# Designing a minibinder against cyclin-dependent kinase 13

The binder covered a largely helical surface of the target, where hydrophobic side chains lay between polar and acidic ones. That target was a eumetazoan protein annotated by prediction as cyclin-dependent kinase 13, possibly just one domain of it. All structures and effects on binding below are presumably reasonable guesses from a structure prediction model, and none was measured.

Target sequence: MRGVNLLIFTHSHRRPYTNKVITLWYRPPELLLGEERYNLSVDIWSCGCILGELFVGKALFSSNQEFAQLELISRICGTPVPSVWPNIVNLPHYNVFKPKRIYPRRLRLEYNSLPESALDLLDKMLALDPSQRISASQTLDHPFISYVESTVIQNFV

Starting binder, 75 residues: DDKLLEIALRFLEVVKDNIEQLEKDTGLDFDDFLDDIDDLIDDFLNPGDPDRFAFIIEAFIRYFRFLRNVEEELQ

The binder had three helices, with the first and third making most of the contacts. Each trial changed the current lead, initially this starting design, and was compared with it. Changes always refer to binder residues.

## Trial 1: p.Phe60Leu/p.Leu67Tyr

In helix 3, binder Phe60 lay against target Cys47, Ile50 and Leu51, and binder Leu67 against target Asp43. The pair was predicted to be deleterious and was dropped. The binder moved, its Leu60 keeping only target Cys47 and its Tyr67 meeting target Ile8 and Leu40. Lost hydrophobic contact or the bulkier ring could have been responsible.

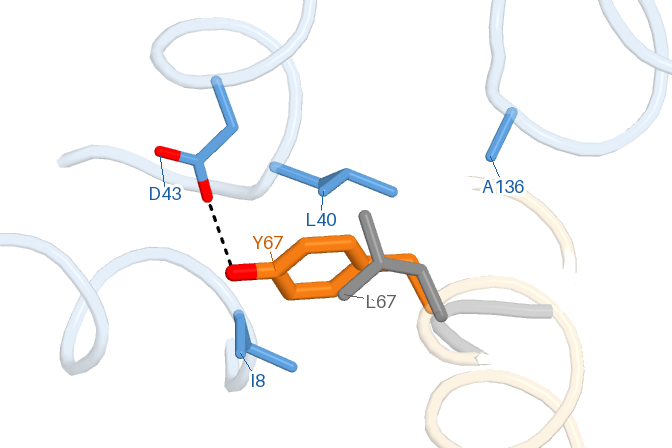
The p.Leu67Tyr change near target Ile8, Leu40 and Asp43, with the old binder overlaid on the new pose, the old side chain gray, the new one orange and target residues blue. In every panel, a dashed line is a polar contact in that particular model; a bond that most other predictions lack is treated as absent in the text.

## Trial 2: p.Glu58Ile

Binder Glu58, in helix 3, only grazed target Ile153. Its replacement was predicted to be neutral, so the current lead stood. Isoleucine reached target Val152, but the binder shifted and its Ala54 left target Phe156, perhaps cancelling the gain.

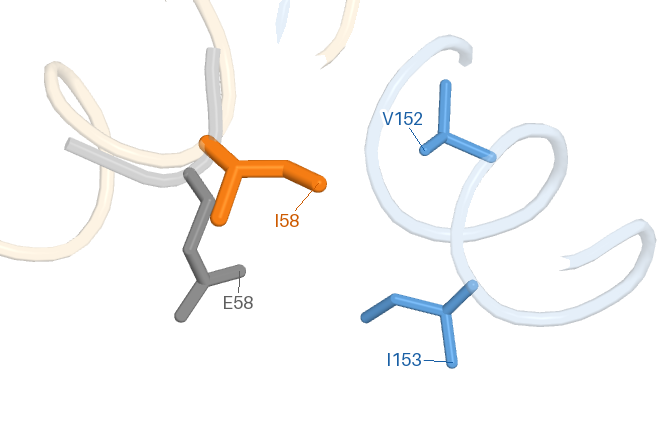
The p.Glu58Ile change beside target Val152 and Ile153.

## Trial 3: p.Glu20Arg/p.Phe60Trp

Binder Glu20, in helix 1, had no lasting partner, whereas binder Phe60 rested on target Cys47, Ile50 and Leu51. These changes were predicted to be beneficial, and both entered the current lead. Binder Arg20 also stayed free. Tryptophan kept the old contacts, added target Leu121, Met125 and Phe144, and hydrogen-bonded to the backbone of target Cys47. A larger ring with an NH donor plausibly suited this pocket, although it was not tested alone.

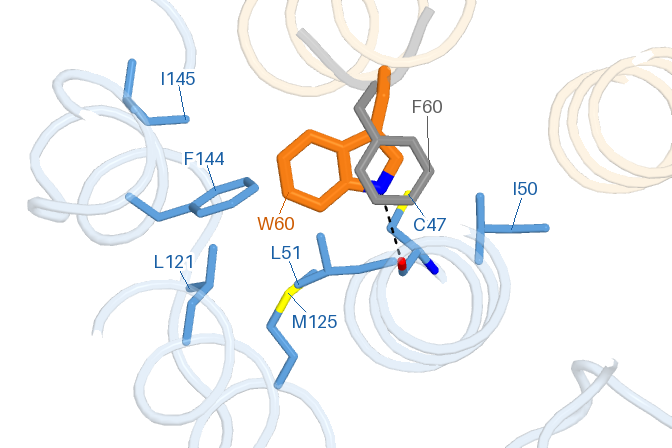
The p.Phe60Trp change among target Cys47, Ile50, Leu51, Leu121, Met125 and Phe144.

## Trial 4: p.Ala54Phe/p.Leu67Trp

Along helix 3, binder Ala54 touched target Val152 and binder Leu67 touched target Asp43. The prediction was strongly deleterious, and neither change was kept. The binder adopted a different pose, with phenylalanine on target Val148 and Thr151 and tryptophan on target Val4, Leu6 and Leu40. One or both rings may have been too large for the original arrangement.

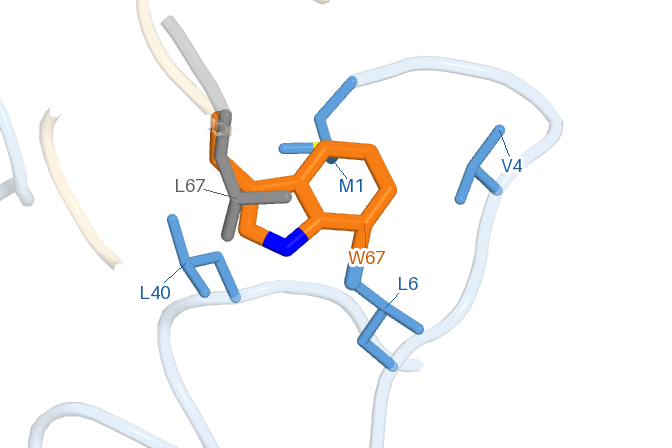
The p.Leu67Trp change near target Val4, Leu6 and Leu40, with the old binder overlaid.

## Trial 5: p.Leu5Phe/p.Asp25Met/p.Leu67Tyr

In helix 1, binder Leu5 had no regular partner, while binder Asp25 touched target Tyr38 and hydrogen-bonded to its backbone. Binder Leu67 adjoined target Asp43. Together the changes were predicted to be strongly deleterious and were discarded. Phenylalanine stayed free, methionine brushed target Val4, and tyrosine met target Leu40. As the binder moved, its Ile7 lost target Glu53 and Leu54. An aromatic at binder position 67 was again a suspect.

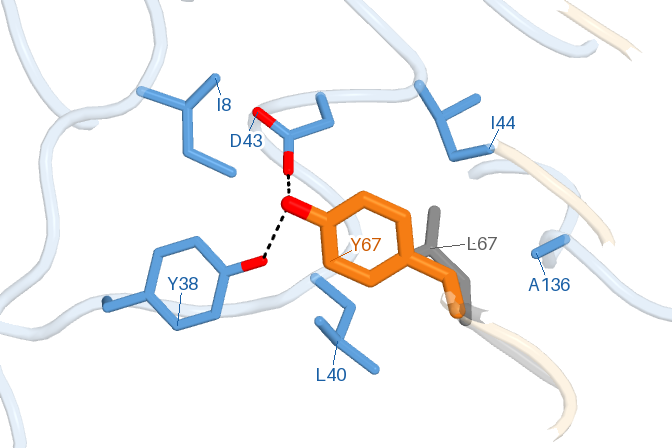
The p.Leu67Tyr change near target Tyr38, Leu40 and Asp43.

## Trial 6: p.Ile56Val

Binder Ile56, in helix 3, leaned on target Leu54. Shortening it was predicted to be deleterious, so isoleucine stayed. Valine touched the same residue, leaving no lost partner to explain the result, though it may have buried less hydrophobic surface.

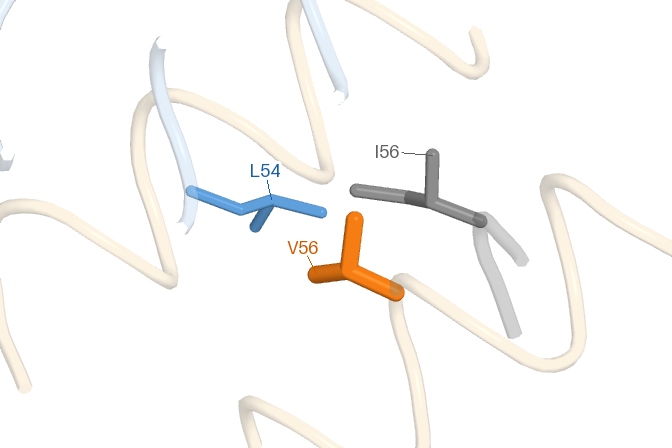
The p.Ile56Val change beside target Leu54.

## Trial 7: p.Glu6Asp/p.Ile57Phe/p.Leu74Glu

Binder Glu6, in helix 1, lacked a stable partner. In helix 3, binder Ile57 met target Leu54, Val148 and Ile153, and binder Leu74 grazed target Leu40. This set was rejected, with a predicted effect that was strongly deleterious. Neither new acid engaged the target. Phenylalanine traded target Ile153 for Leu51 and Phe144, while the binder shifted and its Phe53 left target Leu54 and Phe55. The ring may have displaced neighbouring contacts.

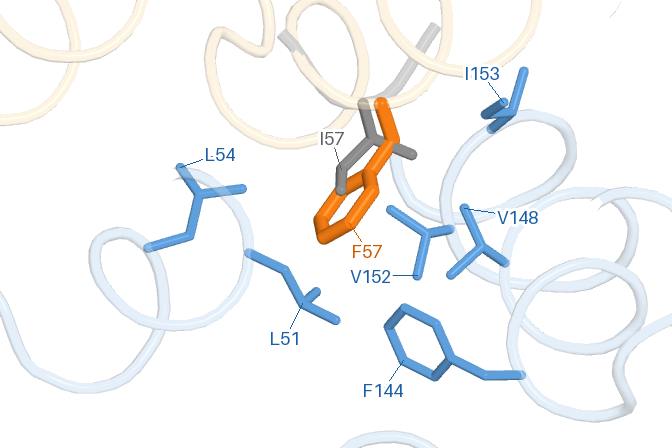
The p.Ile57Phe change among target Leu51, Leu54, Phe144, Val148 and Ile153.

## Trial 8: p.Arg10Lys/p.Ile57Phe

Binder Arg10, in helix 1, lay against target Ile22, Trp25 and Tyr26, hydrogen-bonding to that tyrosine and forming a salt bridge with target Glu53. Binder Ile57 met target Leu54, Val148 and Ile153. The pair was predicted to be strongly deleterious and was not retained. Lysine preserved the polar bonds but lost the packing of arginine's broad, flat tip. Binder Phe57 reached target Phe144, and binder Phe53 again lost target Leu54 and Phe55. Either change could have contributed.

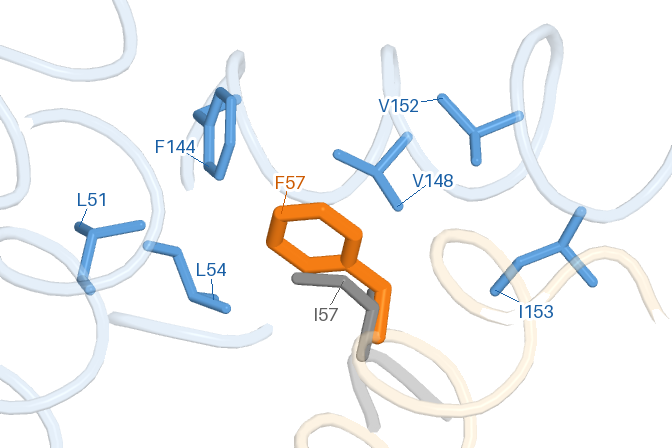
The p.Ile57Phe change near target Leu54, Phe144 and Val148.

## Trial 9: p.Leu22Gln/p.Phe64Ile

Binder Leu22, in helix 1, touched target Tyr38 and Leu40. Binder Phe64, in helix 3, contacted target Ile44, Cys47, Met125, Ala136, Thr139 and Leu140. The predicted effect was neutral, leaving the current lead unchanged. In a shifted pose, glutamine exchanged its packing for a hydrogen bond to target Asp43, and isoleucine lost target Ile44 and Met125. The new bond may have compensated, or the ring mattered less than its contacts suggested.

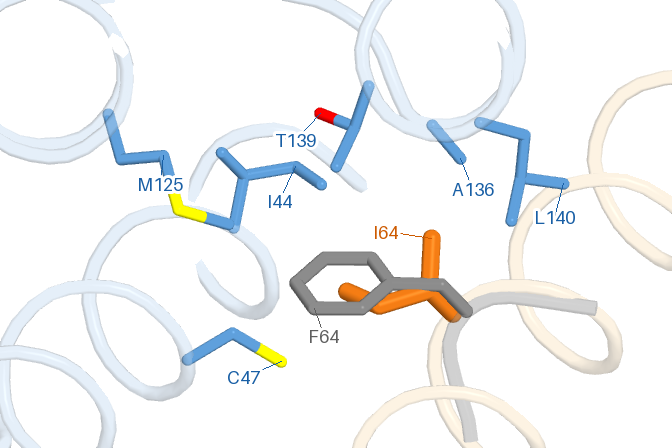
The p.Phe64Ile change near target Ile44, Cys47, Met125 and Leu140, with the old binder overlaid.

## Trial 10: p.Arg10Trp

Binder Arg10 joined packing against target Ile22, Trp25 and Tyr26 with polar bonds to target Tyr26 and Glu53. Tryptophan here was predicted to be strongly deleterious, and arginine remained. The ring touched target Ile22 and Tyr26 but made neither polar bond, and the displaced binder lost the hydrogen bond from its Asn18 to target Asp43. The site apparently needed charge as well as a flat surface.

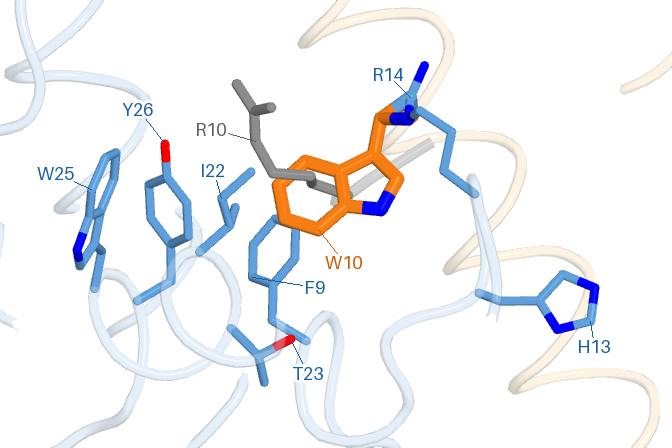
The p.Arg10Trp change near target Ile22, Trp25 and Tyr26.

## Trial 11: p.Asp25Val/p.Phe53Trp

Binder Asp25 touched target Tyr38 and bonded to its backbone, while binder Phe53, in helix 3, met target Leu54, Phe55 and Val152. The combination was predicted to be neutral and was not adopted. Valine kept the contact without the hydrogen bond. Tryptophan kept the old partners and added a bond to the backbone of target Leu54, so loss and gain may have balanced.

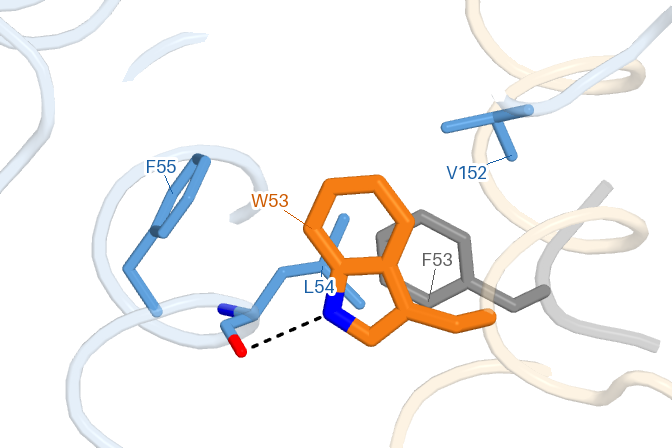
The p.Phe53Trp change beside target Leu54, Phe55 and Val152.

## Trial 12: p.Leu5Arg/p.Trp60Phe

Binder Leu5 was unengaged, and binder Trp60 occupied the pocket around target Cys47. A deleterious effect was predicted, so both original residues stayed. Arginine found no partner. Phenylalanine touched target Ile50, Leu51 and Leu54 but lost the backbone hydrogen bond and the reach to target Leu121, Met125 and Phe144. This supported tryptophan as the likely source of the gain in trial 3.

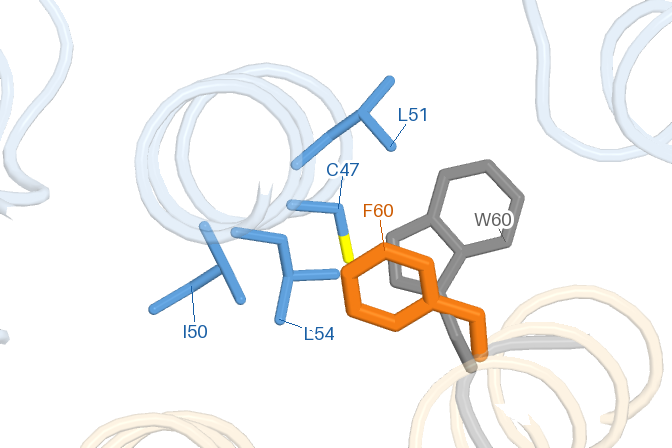
The p.Trp60Phe change near target Cys47, Ile50, Leu51 and Leu54, with the old binder overlaid.

## Trial 13: p.Leu5His/p.Arg10Trp/p.Gln21Leu

Within helix 1, binder Leu5 was free, binder Arg10 bonded to target Tyr26 and Glu53, and binder Gln21 touched target Tyr38. The set was predicted to be strongly deleterious and was dropped. The binder moved, with histidine unengaged and leucine on target Leu6. Tryptophan touched target Phe9, Arg15, Ile22, Tyr26 and Ile50, but this wider packing apparently could not replace arginine's polar bonds.

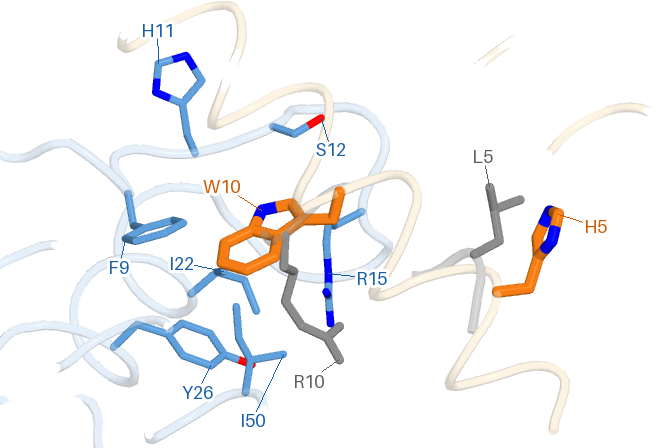
The p.Arg10Trp and p.Leu5His changes with target Phe9, Arg15, Ile22, Tyr26 and Ile50.

## Trial 14: p.Leu74Asn

Near the end of helix 3, binder Leu74 made only slight contact with target Leu40. The change was predicted to be deleterious and was discarded. Asparagine had no persistent partner. So small a loss hardly explained the outcome, although leucine, the better helix former, may have steadied the binder.

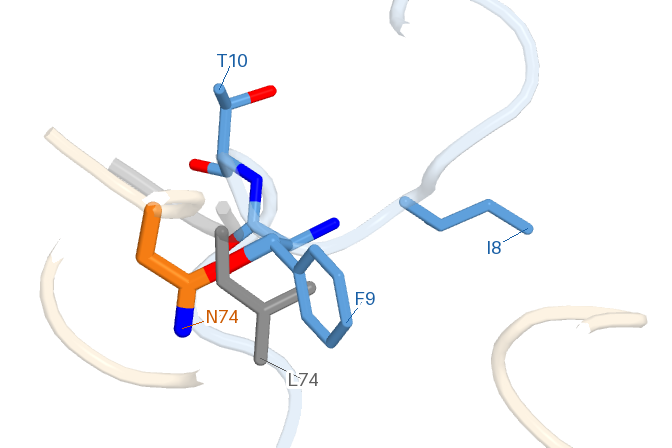
The p.Leu74Asn change with target Ile8, Phe9 and Thr10, with the old binder overlaid.

## Trial 15: p.Asp25Met

Binder Asp25 touched target Tyr38 and hydrogen-bonded to its backbone. On its own, this change was predicted to be beneficial, and it joined the current lead. Methionine gave up the bond but stayed against the tyrosine, and a shift brought binder Trp60 to target Thr139. A long, flexible hydrophobic chain may have suited the aromatic neighbour better than aspartate or the shorter valine. The setback in trial 5 therefore probably came from the accompanying changes.

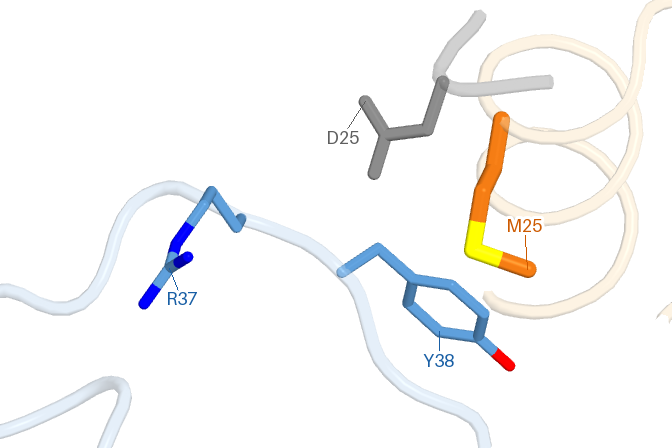
The p.Asp25Met change beside target Arg37 and Tyr38.

## Trial 16: p.Glu13Ile/p.Phe53Leu/p.Phe64Ala

Binder Glu13, in helix 1, touched and hydrogen-bonded to target Asn19. Binder Phe53 met target Leu54, Phe55 and Val152, and binder Phe64 spanned a patch including target Ile44, Met125 and Leu140. The prediction was beneficial, and all three changes were carried forward.

Isoleucine lay against target Asn19 and Ile22, leucine merely brushed target Leu54, and alanine kept only target Leu140. Binder Asn18 exchanged its hydrogen bond to target Asp43 for bonds to target Tyr38 and Ser46. Shedding bulk may have let helix 1 settle better, but no change could be credited individually.

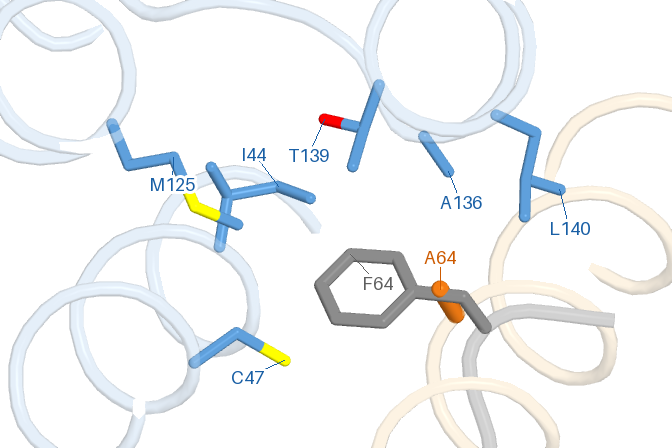
The p.Phe64Ala change near target Ile44, Met125 and Leu140.

## Trial 17: p.Lys3Arg/p.Gln21Gly/p.Ala54Pro

Binder Lys3, early in helix 1, grazed target Gly57. Binder Gln21 touched target Tyr38, and binder Ala54 touched target Phe156. These changes were predicted to be neutral, and the current lead stood. Arginine remained marginal, glycine nearly lost the tyrosine, and proline added target Val152 alongside Phe156. Proline was perhaps tolerated because it sat near the start of helix 3.

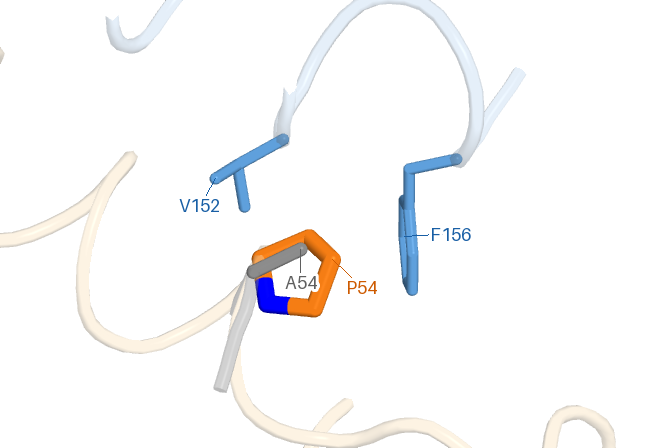
The p.Ala54Pro change beside target Val152 and Phe156.

## Trial 18: p.Asp39Met/p.Arg65Tyr/p.Leu67Glu

Binder Asp39, in helix 2, formed a salt bridge with target Arg2. In helix 3, binder Arg65 formed one with target Glu149 and touched target Leu140, while binder Leu67 adjoined target Asp43. Predicted to be strongly deleterious, the set was rejected. The binder shifted and both bridges vanished, with methionine unengaged and tyrosine retaining only target Leu140. Glutamate put a negative charge beside target Asp43, so all three changes plausibly harmed the electrostatic fit.

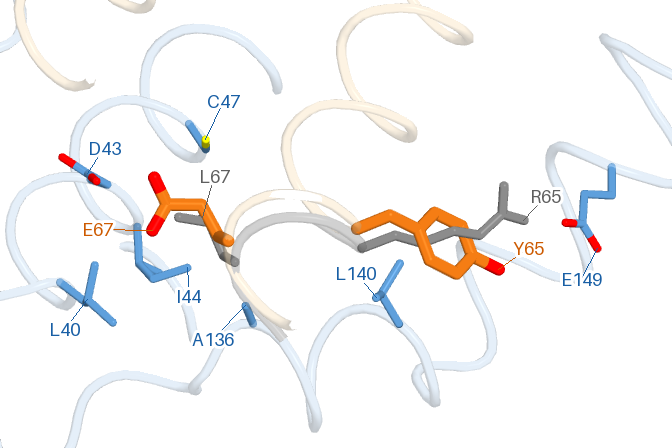
The p.Leu67Glu and p.Arg65Tyr changes near target Asp43, Leu140 and Glu149.

## Trial 19: p.Ile13Leu/p.Leu40Lys/p.Leu67Phe

Binder Ile13 touched target Asn19 and Ile22, binder Leu40 in helix 2 had no consistent partner, and binder Leu67 met target Asp43. The outcome was predicted to be strongly deleterious, and nothing was kept. Leucine preserved isoleucine's contacts, lysine stayed free, and phenylalanine touched target Leu40 as well as Asp43. The contacts offered no clear explanation, though every replacement at binder position 67 had accompanied a setback.

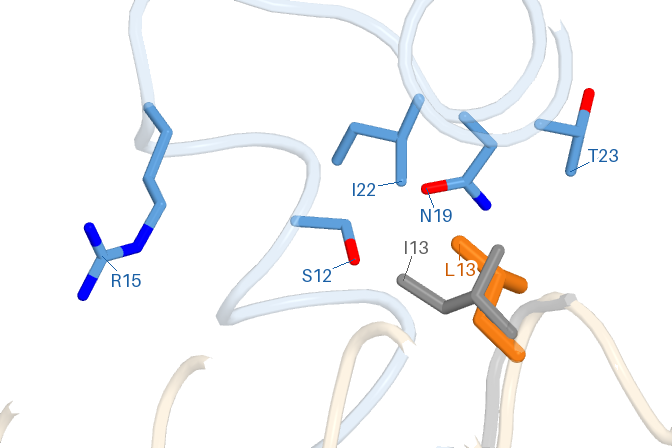
The p.Ile13Leu change beside target Asn19 and Ile22.

## The resulting design

The best design came from trial 16 and carried p.Glu13Ile/p.Glu20Arg/p.Asp25Met/p.Phe53Leu/p.Phe60Trp/p.Phe64Ala. It was predicted to be far better than the start, with a confidently modelled interface.

Final binder: DDKLLEIALRFLIVVKDNIRQLEKMTGLDFDDFLDDIDDLIDDFLNPGDPDRLAFIIEAWIRYARFLRNVEEELQ

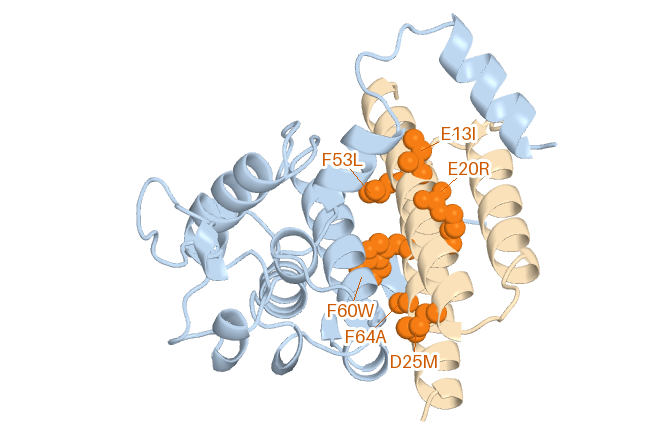
The final complex, with the target pale blue, the binder pale orange and side chains that differ from the start as orange spheres.

## What the target wanted from a binder

The predictions favored two anchors. Binder Trp60 filled the hydrophobic pocket around target Cys47, Ile50, Leu51 and Met125 while donating a backbone hydrogen bond. Binder Arg10 combined packing and a hydrogen bond at target Tyr26 with a salt bridge to target Glu53.

Around them, the predictions favored binder Met25 against target Tyr38, isoleucine at binder positions 56 and 57, and leucine at 67 and 74. The best design also paired binder Asp39 and Asp42 with target Arg2, and binder Arg65 with target Glu149. Binder Ile13, Leu53 and Ala64 were favored as a group, suggesting that more contact was not always better.

The changes to avoid were tryptophan at binder position 10, valine at 56 and asparagine at 74, each predicted to be deleterious alone. Evidence from combined changes also argued against lysine at binder position 10, phenylalanine at 57, smaller side chains at 60, and aromatic or acidic ones at 67.